# Reading the edits to a minibinder against a Suillus DRBM domain-containing protein

The target is a DRBM domain-containing protein from Suillus, or possibly one domain of it: MSSHFVMHLNNIMQAKYGVSSTSRIKYEETPSGPQNTIVWTVTYFINDMKYGEASATSKKAAKEAAAQKTIDMLEAED

The starting design is a minibinder of 72 residues: PEAGIVRFNDDPGASLEVDLSGLSAEDRERLAMFRDFFDAIMARKKTAEARRRARRVRAELIKDNFGIDVPQ

This is the structural model for those sequences.
Amino acid sequence: MSSHFVMHLNNIMQAKYGVSSTSRIKYEETPSGPQNTIVWTVTYFINDMKYGEASATSKKAAKEAAAQKTIDMLEAED
Amino acid sequence: PEAGIVRFNDDPGASLEVDLSGLSAEDRERLAMFRDFFDAIMARKKTAEARRRARRVRAELIKDNFGIDVPQ
């Protein structure tokens, strides 16, 4: 199970789109950087639009950060 | 076939208009869907600071996905 932000993003999308939300949200993971310091970049897509993107030294951390950025676009805490 | 415009809602009484010239039919449709989606997001922003941040993100997304520069 992913940590807090990925789950929260999925919940937000389900509130907006119902059961079909999981098929509308996608992500891609891309490695980059020097051989001894690989950086992973995760990008979220919603309905074929690129939203949050983040980089980290692990896939999980990058995915969480990208999810957080996507949440900030969709539903900021006020 | 005149150039189309997609209008985003902004502060009360204001809007951002994006010229669709140079976009494929597919990209025009994607931008219109993004506009609908983002207008709902913008409507939830309750402070001027939150709206300014959202406008900055919107400009970045439009540039990144469509290659269009828009004011923030």
């Amino acid at each position: 199970m992913s940590s807090h932000f990925v789950m929260h993003l999925n919940n937000i999308m389900q509130a907006k789109y119902g059961v079909s939300s999981t098929s509308r949200i996608k992500y891609e993971e891309t490695p980059s950087g020097p051989q001894n310091t690989i950086v992973w970049t995760v990008t979220y897509f919603i309905n074929d639009m690129k939203y949050g993107e983040a980089s980290a030294t692990s896939k999980k951390a990058a995915k969480e950060a990208a999810a957080q950025k996507t949440i900030d676009m969709l539903e900021a805490e006020d | 076939p005149e150039a189309g415009i997609v209008r985003f809602n902004d502060d009360p009484g204001a809007s951002l208009e994006v010229d669709l010239s140079g976009l494929s039919a597919e990209d025009r449709e994607r931008l219109a869907m993004f506009r609908d989606f983002f207008d709902a997001i913008m409507a939830r922003k309750k402070t001027a600071e939150a709206r300014r941040r959202a406008r900055r993100v919107r400009a970045e997304l439009i540039k990144d996905n469509f290659g269009i520069d828009v004011p923030q």

Every structure and every verdict on binding here is a computed prediction, not a measurement.

## 1. R44E and F66L

Are R44E and F66L together likely to harm binding? Yes, the variant is predicted to bind far worse than the starting design, which remains the reference, our best design so far. In the reference, binder Arg44 in helix 1 grazes target Asp78, and binder Phe66 in helix 2 rests against target Met49. The variant cannot be placed reliably on the target. Repulsion between acids and loss of the ring are both plausible causes.

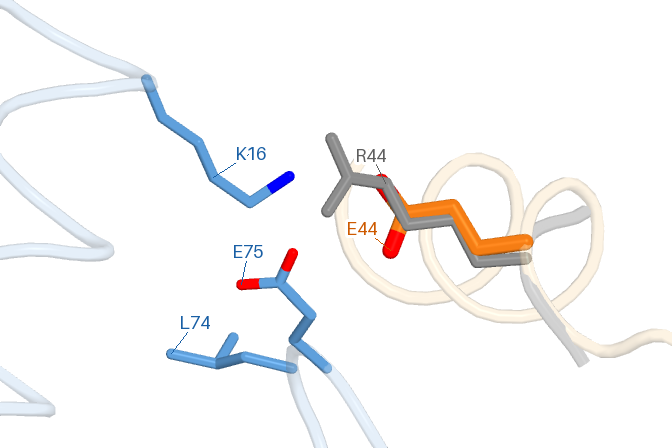
R44E overlaid on the earlier design's pose, with the old side chain in gray, the new one in orange and target Lys16, Leu74 and Glu75 in blue. The close-ups each come from a single predicted structure, whose polar contacts are dashed; the discussion ignores those that don't recur across predictions.

## 2. K45E and N65Y

Should we consider K45E with N65Y a downgrade? Yes, a large predicted downgrade, with no dependable bound structure. In the reference, binder Asn65 in helix 2 lies against target Met49 and Lys50 and hydrogen-bonds to the latter's backbone, while the binder's loop residue Lys45 skims target Ala76 and Asp78. Tyrosine may be too bulky to replace that asparagine, and glutamate may be unwelcome beside an acid.

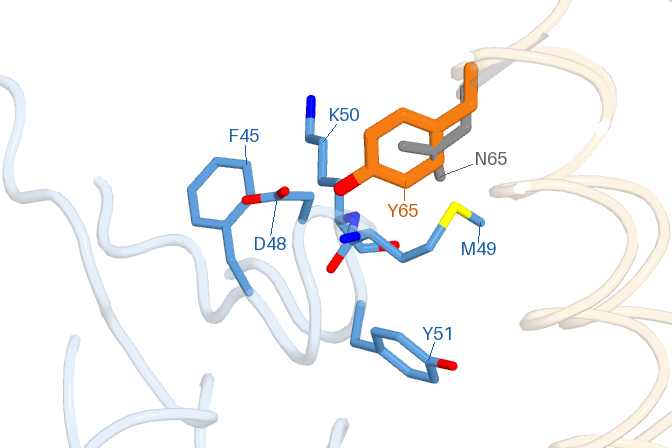
N65Y overlaid on the earlier design's pose, near target Met49, Lys50 and Tyr51.

## 3. F66M

Does the F66M variant gain or lose affinity? It is predicted to lose a great deal, and its position on the target becomes uncertain. Methionine is still hydrophobic, so the contact with target Met49 probably depends on the broad, rigid ring of binder Phe66. The same loss could account for the first variant's result.

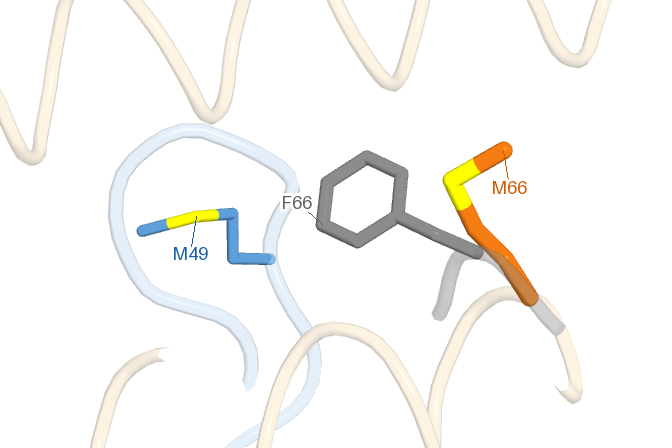
F66M beside target Met49.

## 4. F37M and L61P

What happens to affinity when we introduce F37M and L61P? Predicted affinity falls steeply, and no convincing complex emerges. In the reference, binder Phe37 in helix 1 brushes target Tyr17 and Tyr51, while binder Leu61 sits against target Tyr51 and Met73. Proline could both remove that packing and distort helix 2, making it the likelier cause, though neither edit is tested alone.

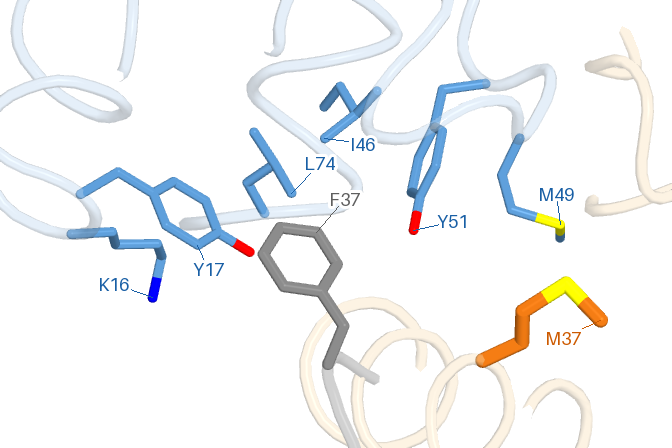
F37M overlaid on the earlier design's pose, near target Lys16, Tyr17, Tyr51 and Leu74.

## 5. F34L

Does F34L weaken binding? No, it greatly strengthens predicted binding, and this variant becomes the reference. Binder residue 34, in helix 1, contacts target Met49 both before and after, and binder Phe37 now settles against target Glu77. The smaller leucine may let the helix seat more comfortably while keeping its hydrophobic contact.

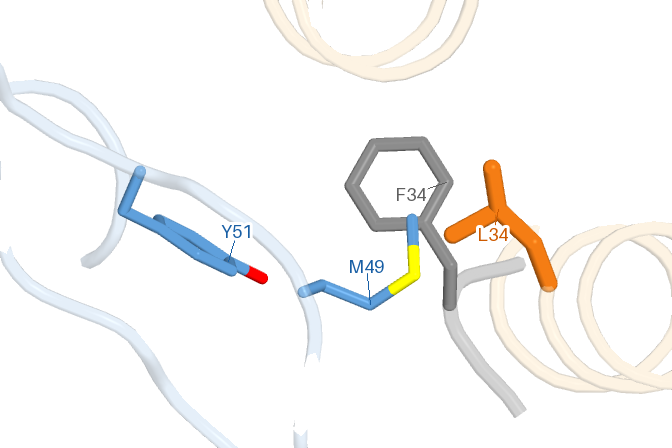
F34L beside target Met49 and Tyr51.

## 6. R30K and L61K

Would you call R30K with L61K beneficial, detrimental or neutral? Neutral, by prediction, so neither edit is kept. In helix 1, binder Lys30 lacks the hydrogen bond that arginine makes to the backbone of target Asp48. Binder Lys61 preserves the packing against target Tyr51 and Met73, adding a hydrogen bond to that tyrosine and a salt bridge to target Glu77. Other contacts shift too: binder Arg53 pairs with target Glu75, while binder Lys45 releases the backbone of target Glu77. Gains and losses may cancel.

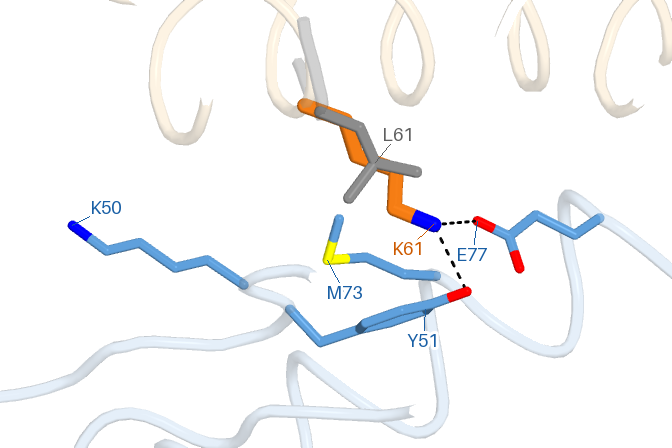
L61K among target Lys50, Tyr51, Met73 and Glu77.

## 7. R53Y and E60T

Are R53Y and E60T, both in helix 2, likely to be harmful? Yes, predicted binding is far worse. Binder Tyr53 meets target Ala76 more fully than arginine does, but Thr60 keeps little of glutamate's contact with target Met73. Target Glu77 also loses its backbone hydrogen bond from binder Lys45 and its packing with binder Val57. The new aromatic contact apparently cannot repay those losses.

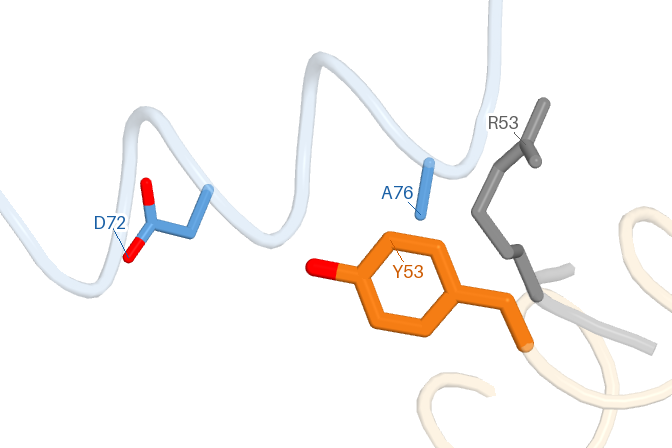
R53Y beside target Asp72 and Ala76.

## 8. M33R and F37Y

Is M33R with F37Y a downgrade from the reference? No, it is a predicted upgrade, and both helix 1 edits join F34L in the new reference. Binder Met33 has no lasting target contact, whereas Arg33 forms a salt bridge with target Asp48. Binder Tyr37 keeps the ring against target Glu77, adds a hydrogen bond to it and also reaches target Lys16. Elsewhere, binder Arg30 and Val57 gain packing with target Met49 and Ala76, respectively. Each edit gives a target acid a polar partner, so either or both may be responsible.

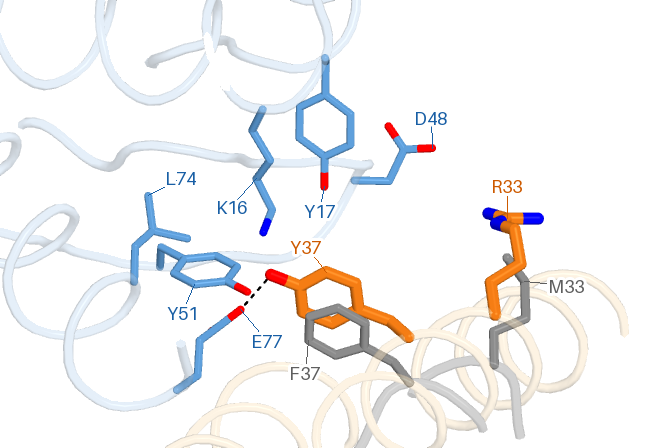
F37Y and M33R with target residues including Lys16, Asp48 and Glu77.

## 9. K45I and E60L

Tell me, does the binder gain or lose affinity with K45I and E60L? Neither: predicted affinity is about the same, and the reference stands. Binder Ile45 still touches target Asp78 but cannot make lysine's hydrogen bonds to the backbone of target Glu77 and Asp78. Binder Leu60 lies against target Met73 as glutamate does, and binder Val57 leaves target Ala76. A more hydrophobic neighbor for the methionine might offset the losses.

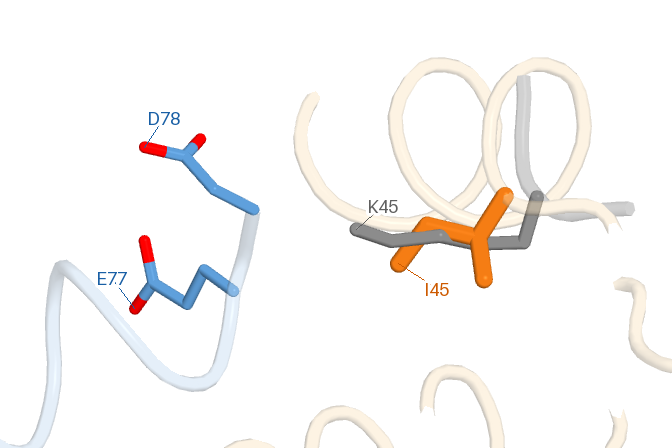
K45I beside target Glu77 and Asp78.

## 10. E2P

What does E2P do to affinity? Computed affinity holds steady, and the edit is not kept. Binder residue 2 lies in a loop and has no persistent target contact in either form. So near the end of the chain, proline probably has little structure to disturb.

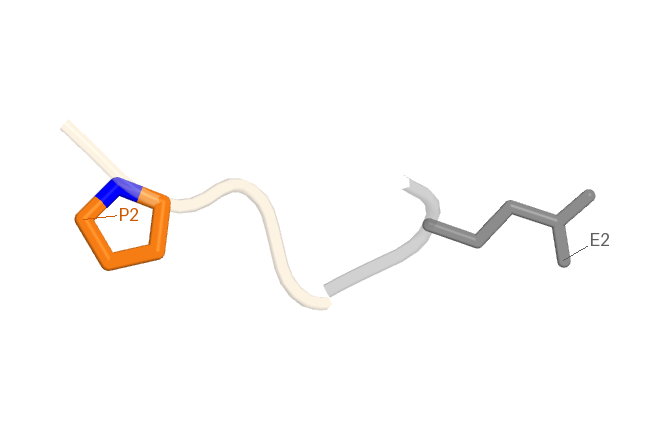
E2P with the old binder overlaid on the new pose and no target residue close enough to draw.

## 11. L61M

Does L61M weaken binding? Yes, the modelled binding is weaker. Binder Met61 retains leucine's contacts with target Tyr51 and Met73 and even reaches target Met49, so the contacts do not explain the decline. One possibility is the cost of holding a more flexible side chain still without gaining a polar bond.

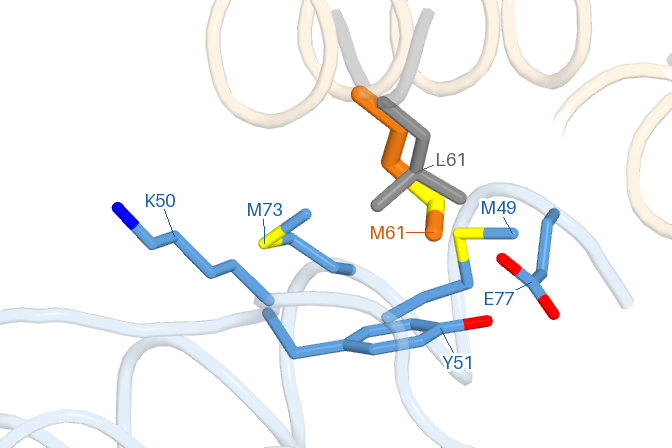
L61M among target Met49, Tyr51 and Met73.

## 12. Y37W

Which word fits Y37W: beneficial, detrimental or neutral? Detrimental to predicted binding. Binder Trp37 still hydrogen-bonds to target Glu77, but loses tyrosine's packing against target Lys16 and Glu77. The larger ring system may be unable to make the bond and lie snugly at the same time.

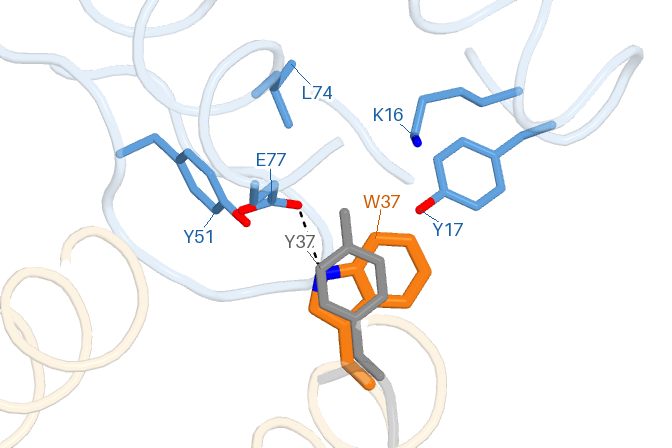
Y37W near target Lys16, Tyr17 and Glu77.

## 13. L61I

Is L61I likely to hurt binding? No, it is predicted to be neutral, and the reference keeps leucine. Binder Ile61 holds on to target Tyr51 and Met73 and adds target Met49. These are the same partners that methionine has at this position, which suggests that side-chain shape and flexibility matter more than the extra contact.

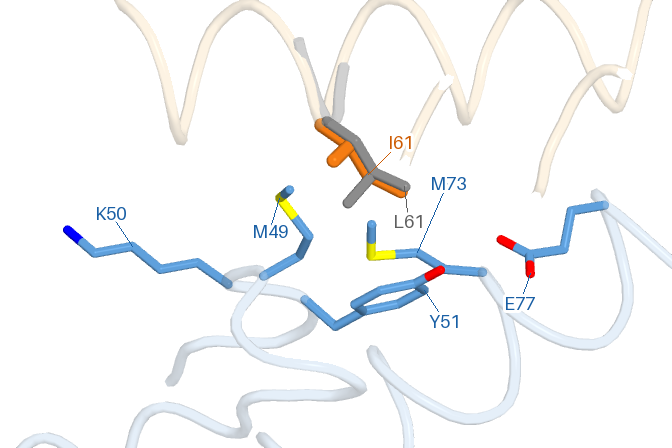
L61I among target Met49, Tyr51 and Met73.

## 14. K45R and V57T

Should K45R with V57T count as a downgrade? Yes, the prediction is a severe one. Binder Arg45 keeps lysine's contacts and adds a salt bridge to target Asp78. In helix 2, binder Thr57 stays against target Met73 and Glu77 but loses valine's contact with target Ala76. Burying a hydroxyl in place of a methyl group is a plausible cause, although we cannot clear the arginine.

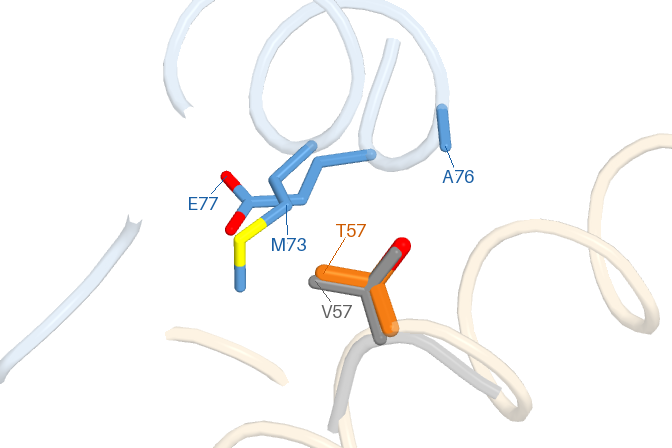
V57T beside target Met73, Ala76 and Glu77.

## 15. L61E

Is affinity gained or lost with L61E? Much of the predicted affinity is lost, and the variant has no trustworthy placement. Glutamate would put a negative charge where binder Leu61 covers target Tyr51 and Met73, close to target Glu77. Since lysine is tolerated here alongside R30K, the trouble may lie in the sign of the charge and the shorter hydrocarbon stem.

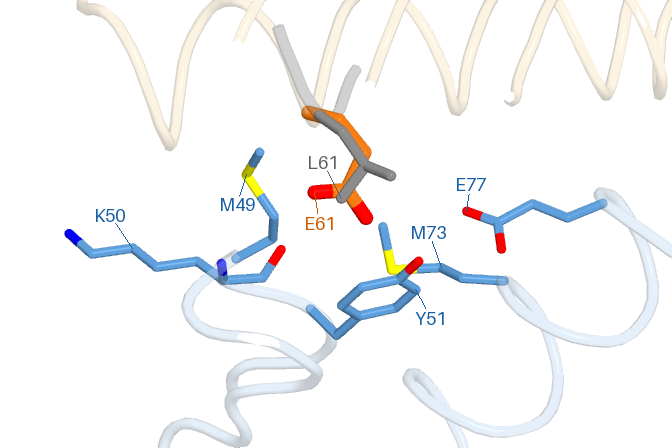
L61E among target Tyr51, Met73 and Glu77.

## 16. R44G and E49A

What happens to affinity with R44G and E49A? It is predicted to stay level, leaving the reference unchanged. Glycine removes the faint contact between binder Arg44 and target Asp78, while binder residue 49, in helix 2, has no regular partner on the target either way. Neither side chain seems to contribute much in this design.

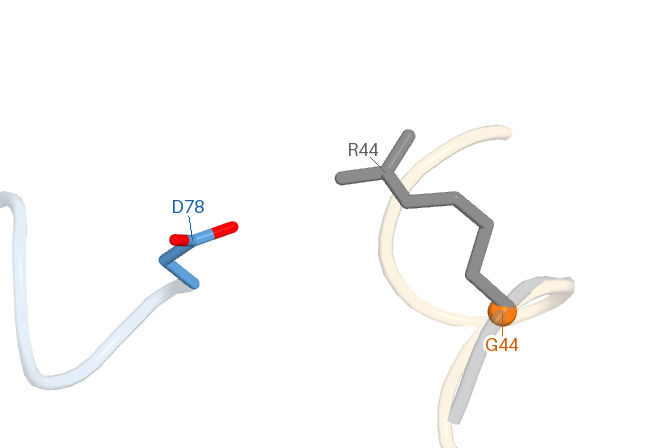
R44G beside target Asp78.

## 17. E29A

Does E29A make binding weaker? No, modelled binding looks unaffected, and we keep the reference. Neither glutamate nor alanine at binder position 29 consistently engages the target, and alanine is readily accommodated in helices, so helix 1 is probably undisturbed.

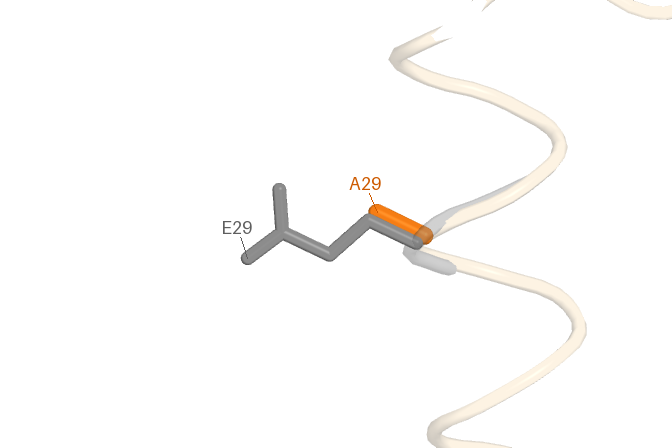
E29A, with no target residue near enough to draw.

## 18. D11G and E60I

Choose a verdict for D11G with E60I: beneficial, detrimental or neutral? Beneficial, by prediction, and both edits enter the reference. Binder residue 11, in strand 1, makes no sustained target contact before or after, and binder Ile60 touches target Met73 more lightly than glutamate does. These contacts do not explain the gain. Removing negative charge may help against an acidic site, but neither edit can be credited alone.

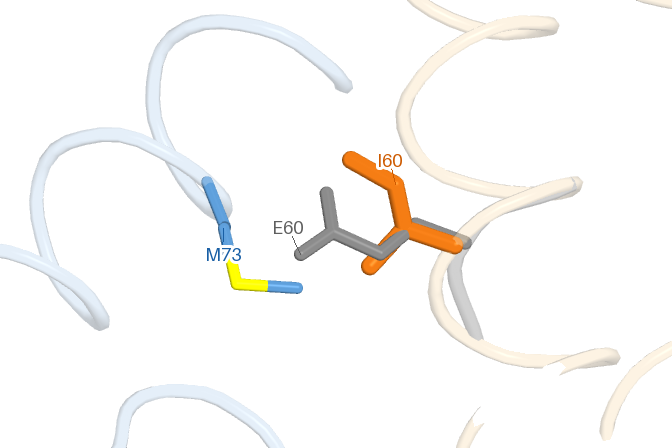
E60I beside target Met73.

## 19. R44N and F66P

Are R44N and F66P likely to damage binding? Yes, predicted binding is far worse, with no reliable bound arrangement. In the current reference, binder Arg44 forms a salt bridge with target Asp78, which uncharged asparagine cannot reproduce. Proline at binder position 66 removes the ring from target Met49 and may disrupt helix 2. Given F66M, that edit could be sufficient.

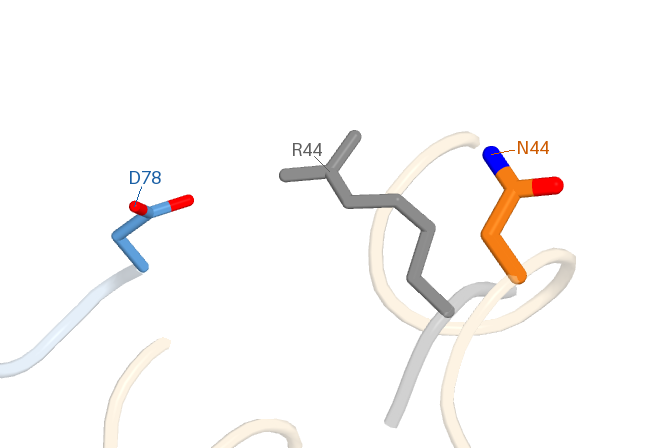
R44N overlaid on the earlier design's pose, beside target Asp78.

## What the target asks of a binder

The best design is variant 18, which carries D11G, M33R, F34L, F37Y and E60I and is predicted to bind far better than the start, through a confidently modelled interface: PEAGIVRFNDGPGASLEVDLSGLSAEDRERLARLRDYFDAIMARKKTAEARRRARRVRAILIKDNFGIDVPQ

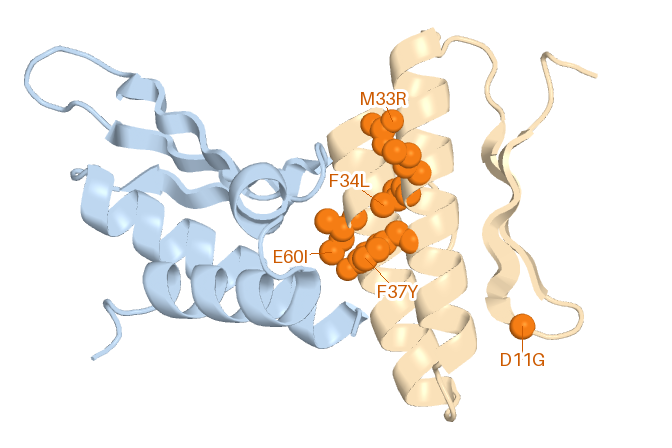
The whole final complex, with the target in pale blue, the binder in pale orange and the side chains that differ from the start as orange spheres.

The predictions favor well-fitted hydrophobic cover for target Met49, Tyr51 and Met73. On the binder, that means leucine rather than phenylalanine at 34, phenylalanine at 66, leucine or isoleucine at 61, and probably valine at 57. Binder Asn65 adds packing and a hydrogen bond to the backbone of target Lys50.

Around this patch, they favor positive charges and hydrogen-bond donors facing the target's acids. Binder Arg30 and Arg33 engage target Asp48. Binder Tyr37 bonds to target Glu77, which also rests against binder Phe38, Ile41, Ala54 and Val57. Binder Arg44 and Lys45 reach the target's acidic C-terminal end, though each, like Arg30, is replaced in a paired variant at no net predicted cost.

The predictions argue against removing the binder's ring at 66, enlarging 37 to tryptophan, or putting glutamate or methionine at 61. On the less certain evidence of paired edits, they also discourage proline in helix 2, tyrosine at 53 or 65, threonine at 57 or 60, and acids facing target Asp78.